Mutating an antibody Fv against an Acb2/Tad1 hairpin domain-containing protein

The target is an Acb2/Tad1 hairpin domain-containing protein, or possibly one domain of it: MHHDFKHHAPKDDATVAAHELVRRDIDALWANLDVVLPTGREKAVVKTKLEEAMFWANAAIARSQ

The starting Fv, numbered sequentially along each chain, is: VH: QVQLVQSGAEVKKPGSSVKVSCKASGGTFSKSIIHWVRQAPGQGLEWIGRILPLLDRKNYNQKFKGRATITADKSTSTAYMELSSLRSEDTAVYYCARDEIGGVMRLEYWGQGTLVTVSS VL: QIQLTQSPSSLSASVGDRVTITCSASSSVSYIYWYQQKPGKAPKAWIYYTDTLESGVPSRFSGSGSGTDYTLTISSLQPEDFATYYCQQHEDSTYTFGGGTKVEIK

Folding the sequences together gives this model.
Amino acid sequence: MHHDFKHHAPKDDATVAAHELVRRDIDALWANLDVVLPTGREKAVVKTKLEEAMFWANAAIARSQ
Amino acid sequence: QVQLVQSGAEVKKPGSSVKVSCKASGGTFSKSIIHWVRQAPGQGLEWIGRILPLLDRKNYNQKFKGRATITADKSTSTAYMELSSLRSEDTAVYYCARDEIGGVMRLEYWGQGTLVTVSS
Amino acid sequence: QIQLTQSPSSLSASVGDRVTITCSASSSVSYIYWYQQKPGKAPKAWIYYTDTLESGVPSRFSGSGSGTDYTLTISSLQPEDFATYYCQQHEDSTYTFGGGTKVEIK
Repeated sequence: MHHDFKHHAPKDDATVAAHELVRRDIDALWANLDVVLPTGREKAVVKTKLEEAMFWANAAIARSQ
Repeated sequence: QVQLVQSGAEVKKPGSSVKVSCKASGGTFSKSIIHWVRQAPGQGLEWIGRILPLLDRKNYNQKFKGRATITADKSTSTAYMELSSLRSEDTAVYYCARDEIGGVMRLEYWGQGTLVTVSS
Repeated sequence: QIQLTQSPSSLSASVGDRVTITCSASSSVSYIYWYQQKPGKAPKAWIYYTDTLESGVPSRFSGSGSGTDYTLTISSLQPEDFATYYCQQHEDSTYTFGGGTKVEIK
């Protein structure tokens, strides 16, 4: 799957803040699910899906520049 | 308000076990995450493990796996940490600390500490 | 597991000084958490998510950093700030702490 990831620095403070809010929310959700979910294949898939969600959210923010 | 009160100091011989208790008040105990952290005299902090009492879900620092056992009793709102095969290097203050499921994962509230001394 | 190295291990400073404490991670982490501990007392949660002050923490404290390099700064040291400060991470689901930085009166 191809992402339009920019390797450039974010262009303004609002863009930086948006990326940080996405990261914070995804990381907090994973930290809580990591406690709740039993070890196994399904838990590993949940982590992967959250990482994918974060990548797509960041791509959306980057494209709006 | 959340309070964590720990059992009193203990003196143990090498090779024995110790069980430290941490009684929580305030908040919903079964949804708390109770952590155990120790501090040897003059040294830093070392994480032992955690329990989510709601689900009896436990995670341990690999260093302590096989020696540490963390349990909880929801009816008394009390968590326990048992450390077996004690050595002099296990002399430390043992803290419990509380985090809350559904929020920011951090060690927000701490008990007063329990000094465990291992000496012959 | 990710190791945290704090620097310096101790420092002496005067009231009013600017103090900077560093925390270096052995691999990249998303967040660093800071704790203040006074002698004979349990640690207190101080800063979470790298830069967010816990309730009641004076605004002279700040946190910053990313990747492997993080700092705690006290802009104008006060008498009540003399303590040991620990950084902490749990990126790899194992909680690890830095070795601590003791801030003493000069």

All structures and effects described here come from computation, not from experiment.

What does heavy L52S do in CDR-H2? It lowers predicted affinity. The leucine rests against target V35, while the serine variant cannot be placed on the target with confidence. A small polar side chain is probably a poor partner for that valine, and the starting sequence remains the working design.

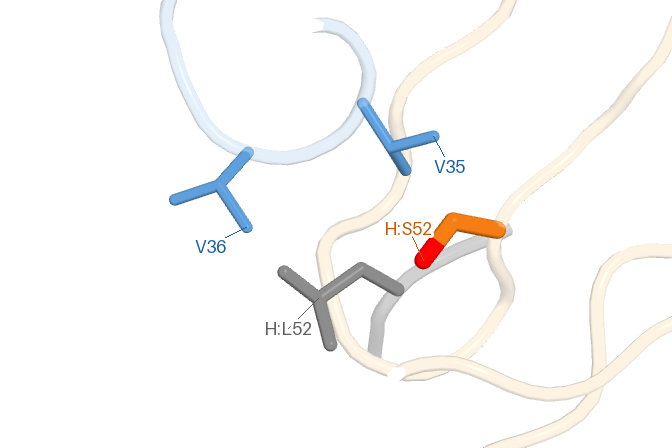
Heavy L52S near target V35 and V36, with the old side chain gray, the new one orange and target residues blue. Throughout, dashed lines are the polar contacts of just the one model drawn; the text goes by what most predictions agree on, which may be fewer bonds.

What about heavy I101L in CDR-H3 together with light Y31F in CDR-L1? Predicted affinity is higher, and both mutations enter the working design. Heavy I101 touches target N32, V35 and V36, whereas leucine keeps only V36. Light F31 still lies against target R23, R24 and D27, but lacks the tyrosine's hydrogen bonds to D27 and the R24 backbone. These losses do not explain the gain, and neither mutation can be credited alone.

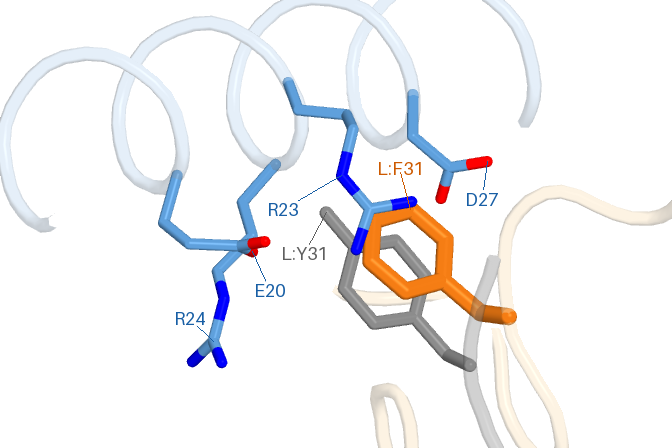
Light Y31F beside target E20, R23, R24 and D27.

How does the design respond to heavy R57F in CDR-H2 with light Y49I in CDR-L2? Its predicted affinity is far lower. In the working design, heavy R57 hydrogen bonds to the backbone of target V36 and touches P38, while light Y49 leans on target R24 and hydrogen bonds to its backbone and to D27. Neither new side chain can form such bonds, but without a reliable pose the cause is uncertain.

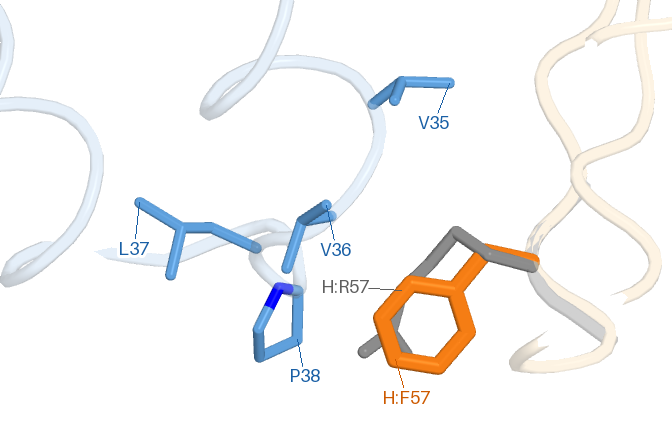
Heavy R57F, laid onto the earlier design's pose, with target V35, V36, L37 and P38.

What happens with heavy G102Y in CDR-H3 and light S93K in CDR-L3? This step gives far lower predicted affinity. Beforehand, the backbone of heavy G102 hydrogen bonds to target N32, and light S93 to target D34. The variant has no dependable pose. Lysine could in principle pair with an aspartate, but one or both replacements may be too bulky.

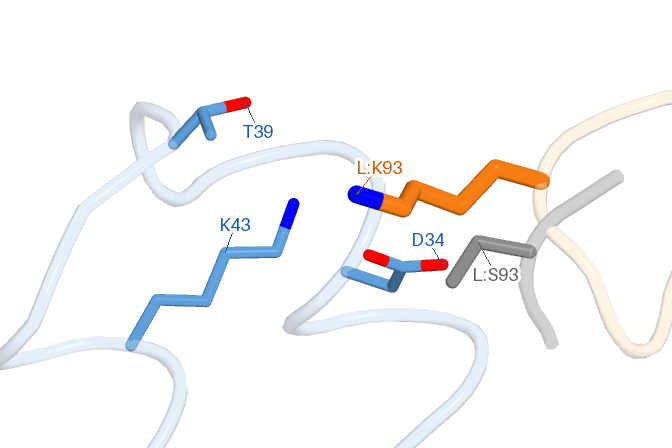
Light S93K with target D34, T39 and K43.

And light Y49F on its own? Predicted affinity is higher, so the working design takes it. The ring stays against target R24, though the hydrogen bonds to the R24 backbone and D27 disappear, and heavy M105 loses touch with target N32. A partly buried hydroxyl has to give up its bonds to water, and here its bonds to the target may not repay that cost.

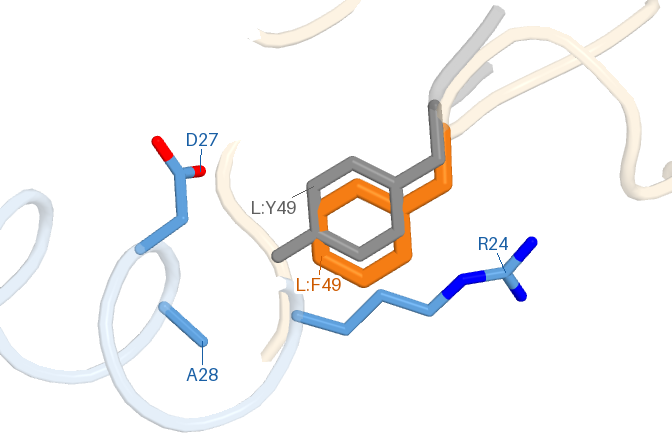
Light Y49F beside target R24, D27 and A28.

What comes of pairing heavy T28N in CDR-H1 with heavy L52Y? The pair has lower predicted affinity. Heavy position 28 makes no lasting target contact with either side chain. Tyrosine at heavy 52 reaches target V36 as well as V35, and heavy R57 and L101 gain contacts along the same stretch. The added contact brings no benefit overall, and it leaves the decline unexplained.

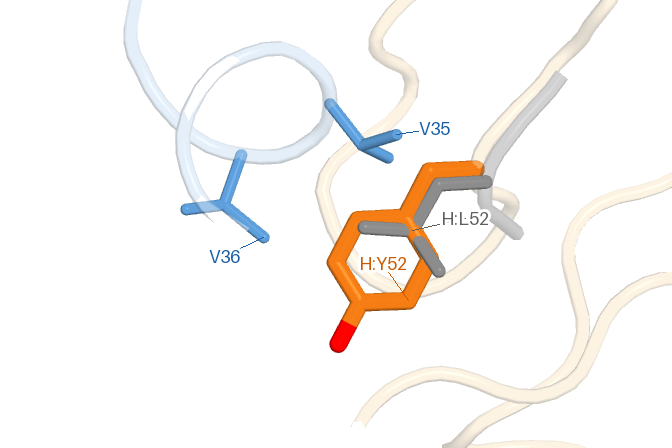
Heavy L52Y with target V35 and V36.

Does light T52N in CDR-L2 make a difference? Yes, predicted affinity is lower. Asparagine hydrogen bonds to target R24 as threonine does, but the binder shifts. Light S30 loses its backbone bond to target R23, and light F31 parts from target R23 and R24. New contacts from heavy M105 to target N32 and V35, and from light F49 to target D27, apparently do not compensate.

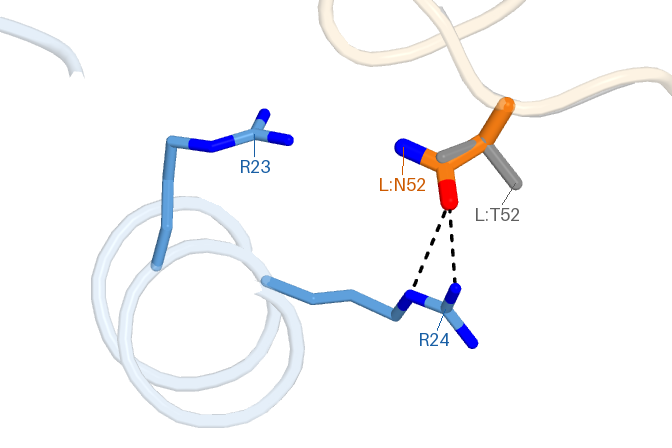
Light T52N near target R23 and R24, with the old binder laid onto the new pose.

What if heavy L52Y comes with light E91H in CDR-L3? Predicted affinity ends up lower. The tyrosine again spans target V35 and V36. Light E91 holds a negative charge near the similarly charged target D27, and histidine replaces that with a packing contact. This looks helpful, so suspicion falls on the tyrosine, although neither mutation is isolated.

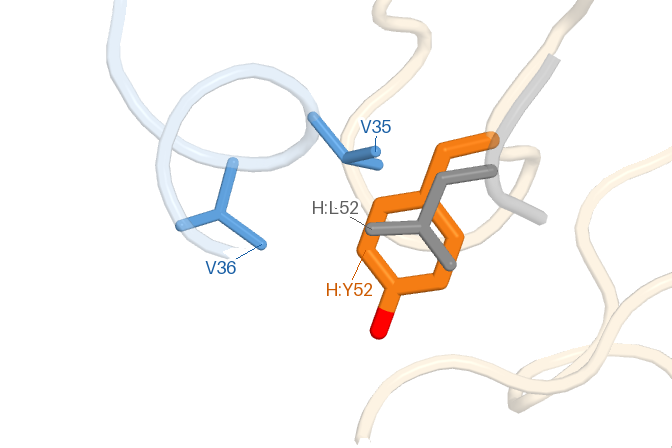
Heavy L52Y beside target V35 and V36.

How does heavy L55K in CDR-H2 fare? Predicted affinity is far lower. The leucine sits against target V36, while lysine finds no stable partner on the target. Losing this hydrophobic contact is the likely cause, even though heavy M105 regains target N32 and light S30 adds a hydrogen bond to target D27.

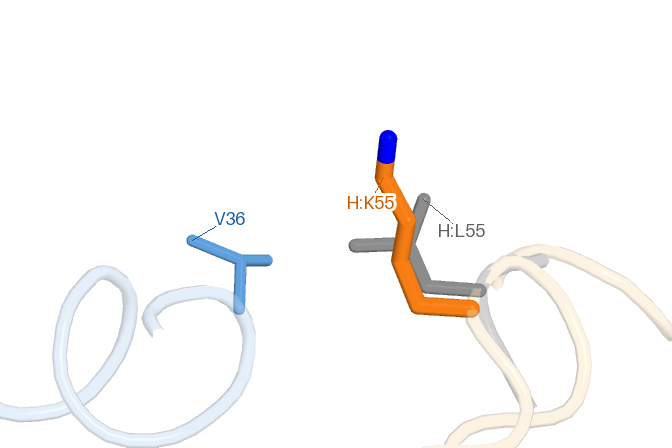
Heavy L55K with target V36.

What does heavy V104P do in CDR-H3? It leaves predicted affinity lower. Neither residue touches the target consistently, yet contacts change elsewhere. Alongside a few gains, light F31 loses target R23 and light T52 loses its hydrogen bond to target R24. Proline restricts the backbone, so it may act indirectly through the shape of the loop.

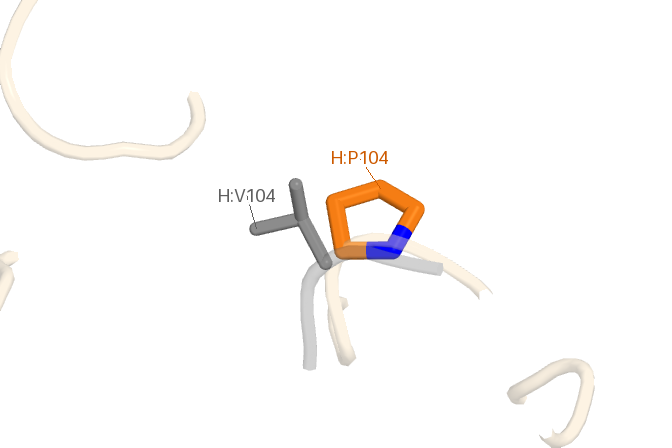
Heavy V104P, with no target residue close enough to draw.

And heavy G103I, one position earlier? The result is far lower predicted affinity. The glycine's backbone hydrogen bond to target N32 is gone, and isoleucine only grazes target A28. Light T52 also loses its bond to target R24. The loop probably needs glycine's small size or flexibility to bring its backbone up to the target helix.

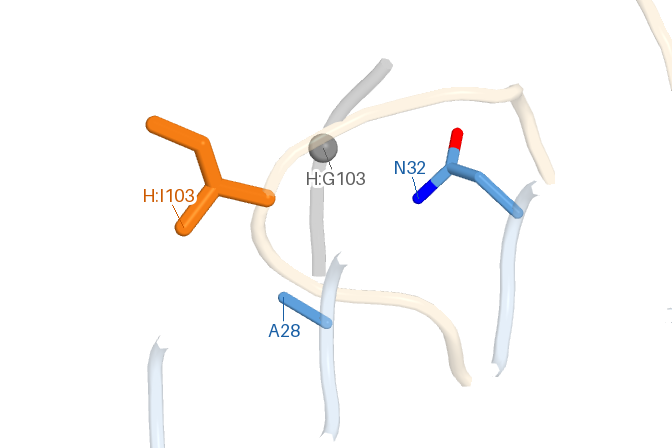
Heavy G103I near target A28 and N32.

What follows from heavy G102L with light T52E? Predicted affinity comes out far lower. Heavy L102 keeps the backbone bond to target N32, and light E52 trades the threonine's hydrogen bond for packing and a salt bridge with target R24. These contacts do not account for the drop. Both steps that replace heavy G102 fare badly, which suggests the glycine matters, but each includes a second mutation.

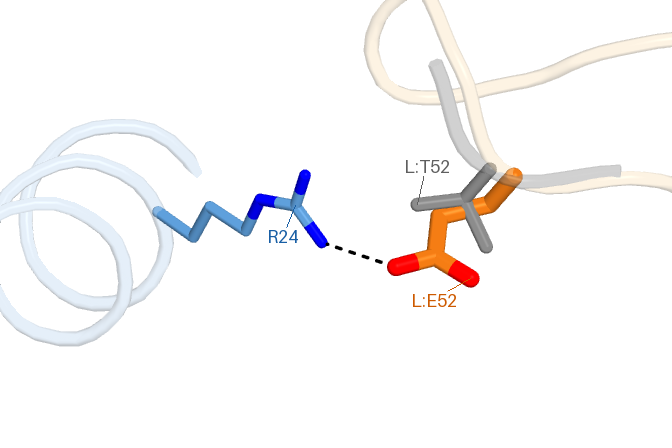
Light T52E beside target R24.

How about heavy L55V with the reversal light F49Y? Together they make predicted affinity lower. The shorter valine only just reaches target V36, while the tyrosine restores hydrogen bonds to target D27 and the R24 backbone. Either could contribute, since earlier single mutations favor leucine at heavy 55 and phenylalanine at light 49.

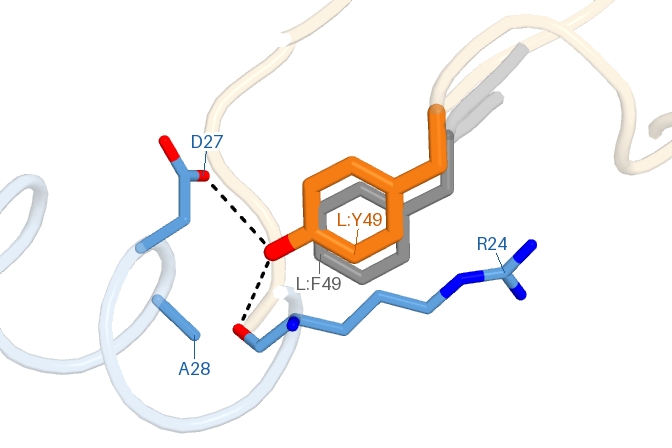
Light F49Y with target R24, D27 and A28.

Where do heavy L52M and the CDR-L1 mutation light S30L lead? To far lower predicted affinity. Methionine maintains contact with target V35. At light 30, the backbone hydrogen bond to target R23 gives way to a leucine contact with target M54. The lost bond or methionine's greater flexibility could be responsible, and this step cannot separate them.

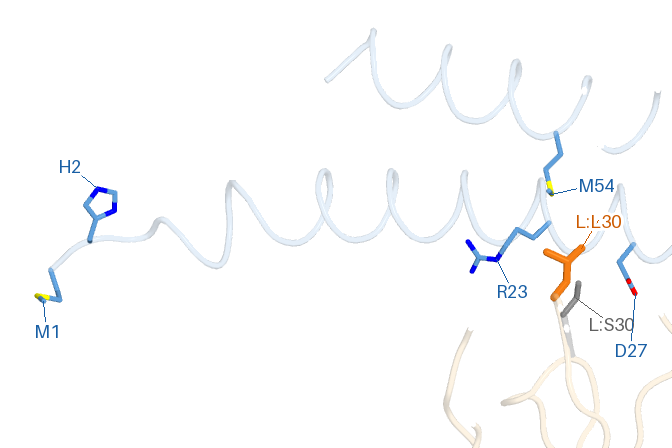
Light S30L among target M1, H2, R23, D27 and M54.

What is the effect of heavy I33V in CDR-H1 with light E91H? Predicted affinity is higher, and both join the working design. Although smaller, heavy V33 settles against target V35, which the isoleucine only brushes. Light H91 makes slight contact with target K47 and removes the negative charge near target D27. Light S30 gains a hydrogen bond to that aspartate, and heavy M105 returns to target N32. Better fit and less repulsion may both contribute.

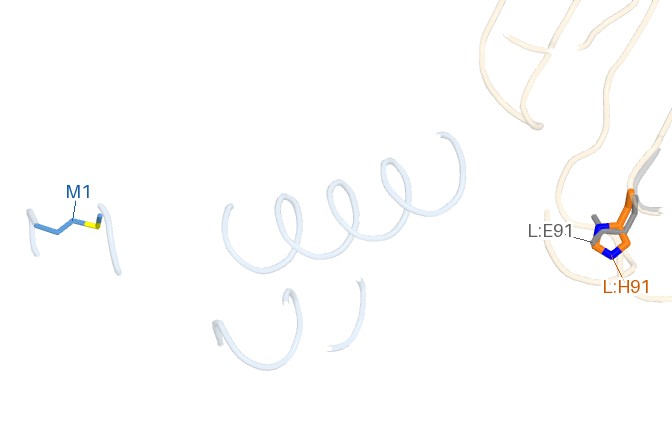
Light E91H with target M1.

What does light F31W do in CDR-L1? Predicted affinity is lower. Tryptophan covers target R23, R24 and D27 as phenylalanine does, and adds a hydrogen bond to D27. Tyrosine also bonds to that aspartate from this position, so the site seems to gain little from a polar group on the ring. Tryptophan's bulk may be a further cost.

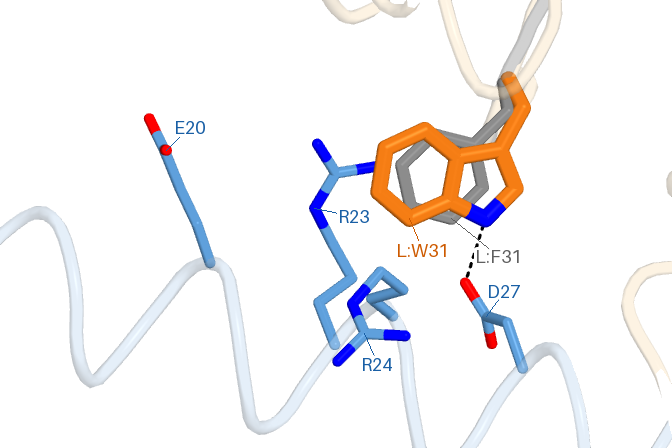
Light F31W beside target E20, R23, R24 and D27.

The best design overall carries heavy I33V and I101L with light Y31F, Y49F and E91H. Its predicted affinity is far higher than that of the start, and its interface is modelled with moderate confidence. Its sequence is: VH: QVQLVQSGAEVKKPGSSVKVSCKASGGTFSKSVIHWVRQAPGQGLEWIGRILPLLDRKNYNQKFKGRATITADKSTSTAYMELSSLRSEDTAVYYCARDELGGVMRLEYWGQGTLVTVSS VL: QIQLTQSPSSLSASVGDRVTITCSASSSVSFIYWYQQKPGKAPKAWIYFTDTLESGVPSRFSGSGSGTDYTLTISSLQPEDFATYYCQQHHDSTYTFGGGTKVEIK

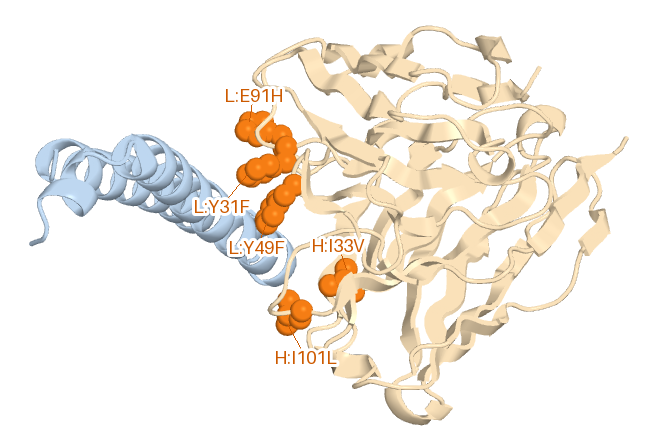
The final complex, with the target pale blue, the binder pale orange and side chains that differ from the start as orange spheres.

So what does this target want from a binder? Around target V35 and V36, the predictions favor medium-sized aliphatic side chains: heavy V33, L52, L55 and L101. Polar contacts border this patch, with heavy R50 forming a salt bridge to target D34, light S93 hydrogen bonding to the same aspartate, and heavy R57 bonding to the backbone of target V36. At target N32, they favor glycines at heavy 102 and 103, bonding through their backbones, with heavy M105 alongside.

Around target R23, R24 and D27, the predictions favor phenylalanine at light 31 and 49, small polar residues at light 30 and 52, and a salt bridge from light D51 to target R24. Histidine may suit light 91 better than an acid, though the evidence comes only from paired mutations. The changes to avoid are polar or charged replacements for the heavy CDR-H2 leucines, bulk or proline in the glycine-rich part of CDR-H3, and hydrogen bond donors on the rings at light 31 and 49.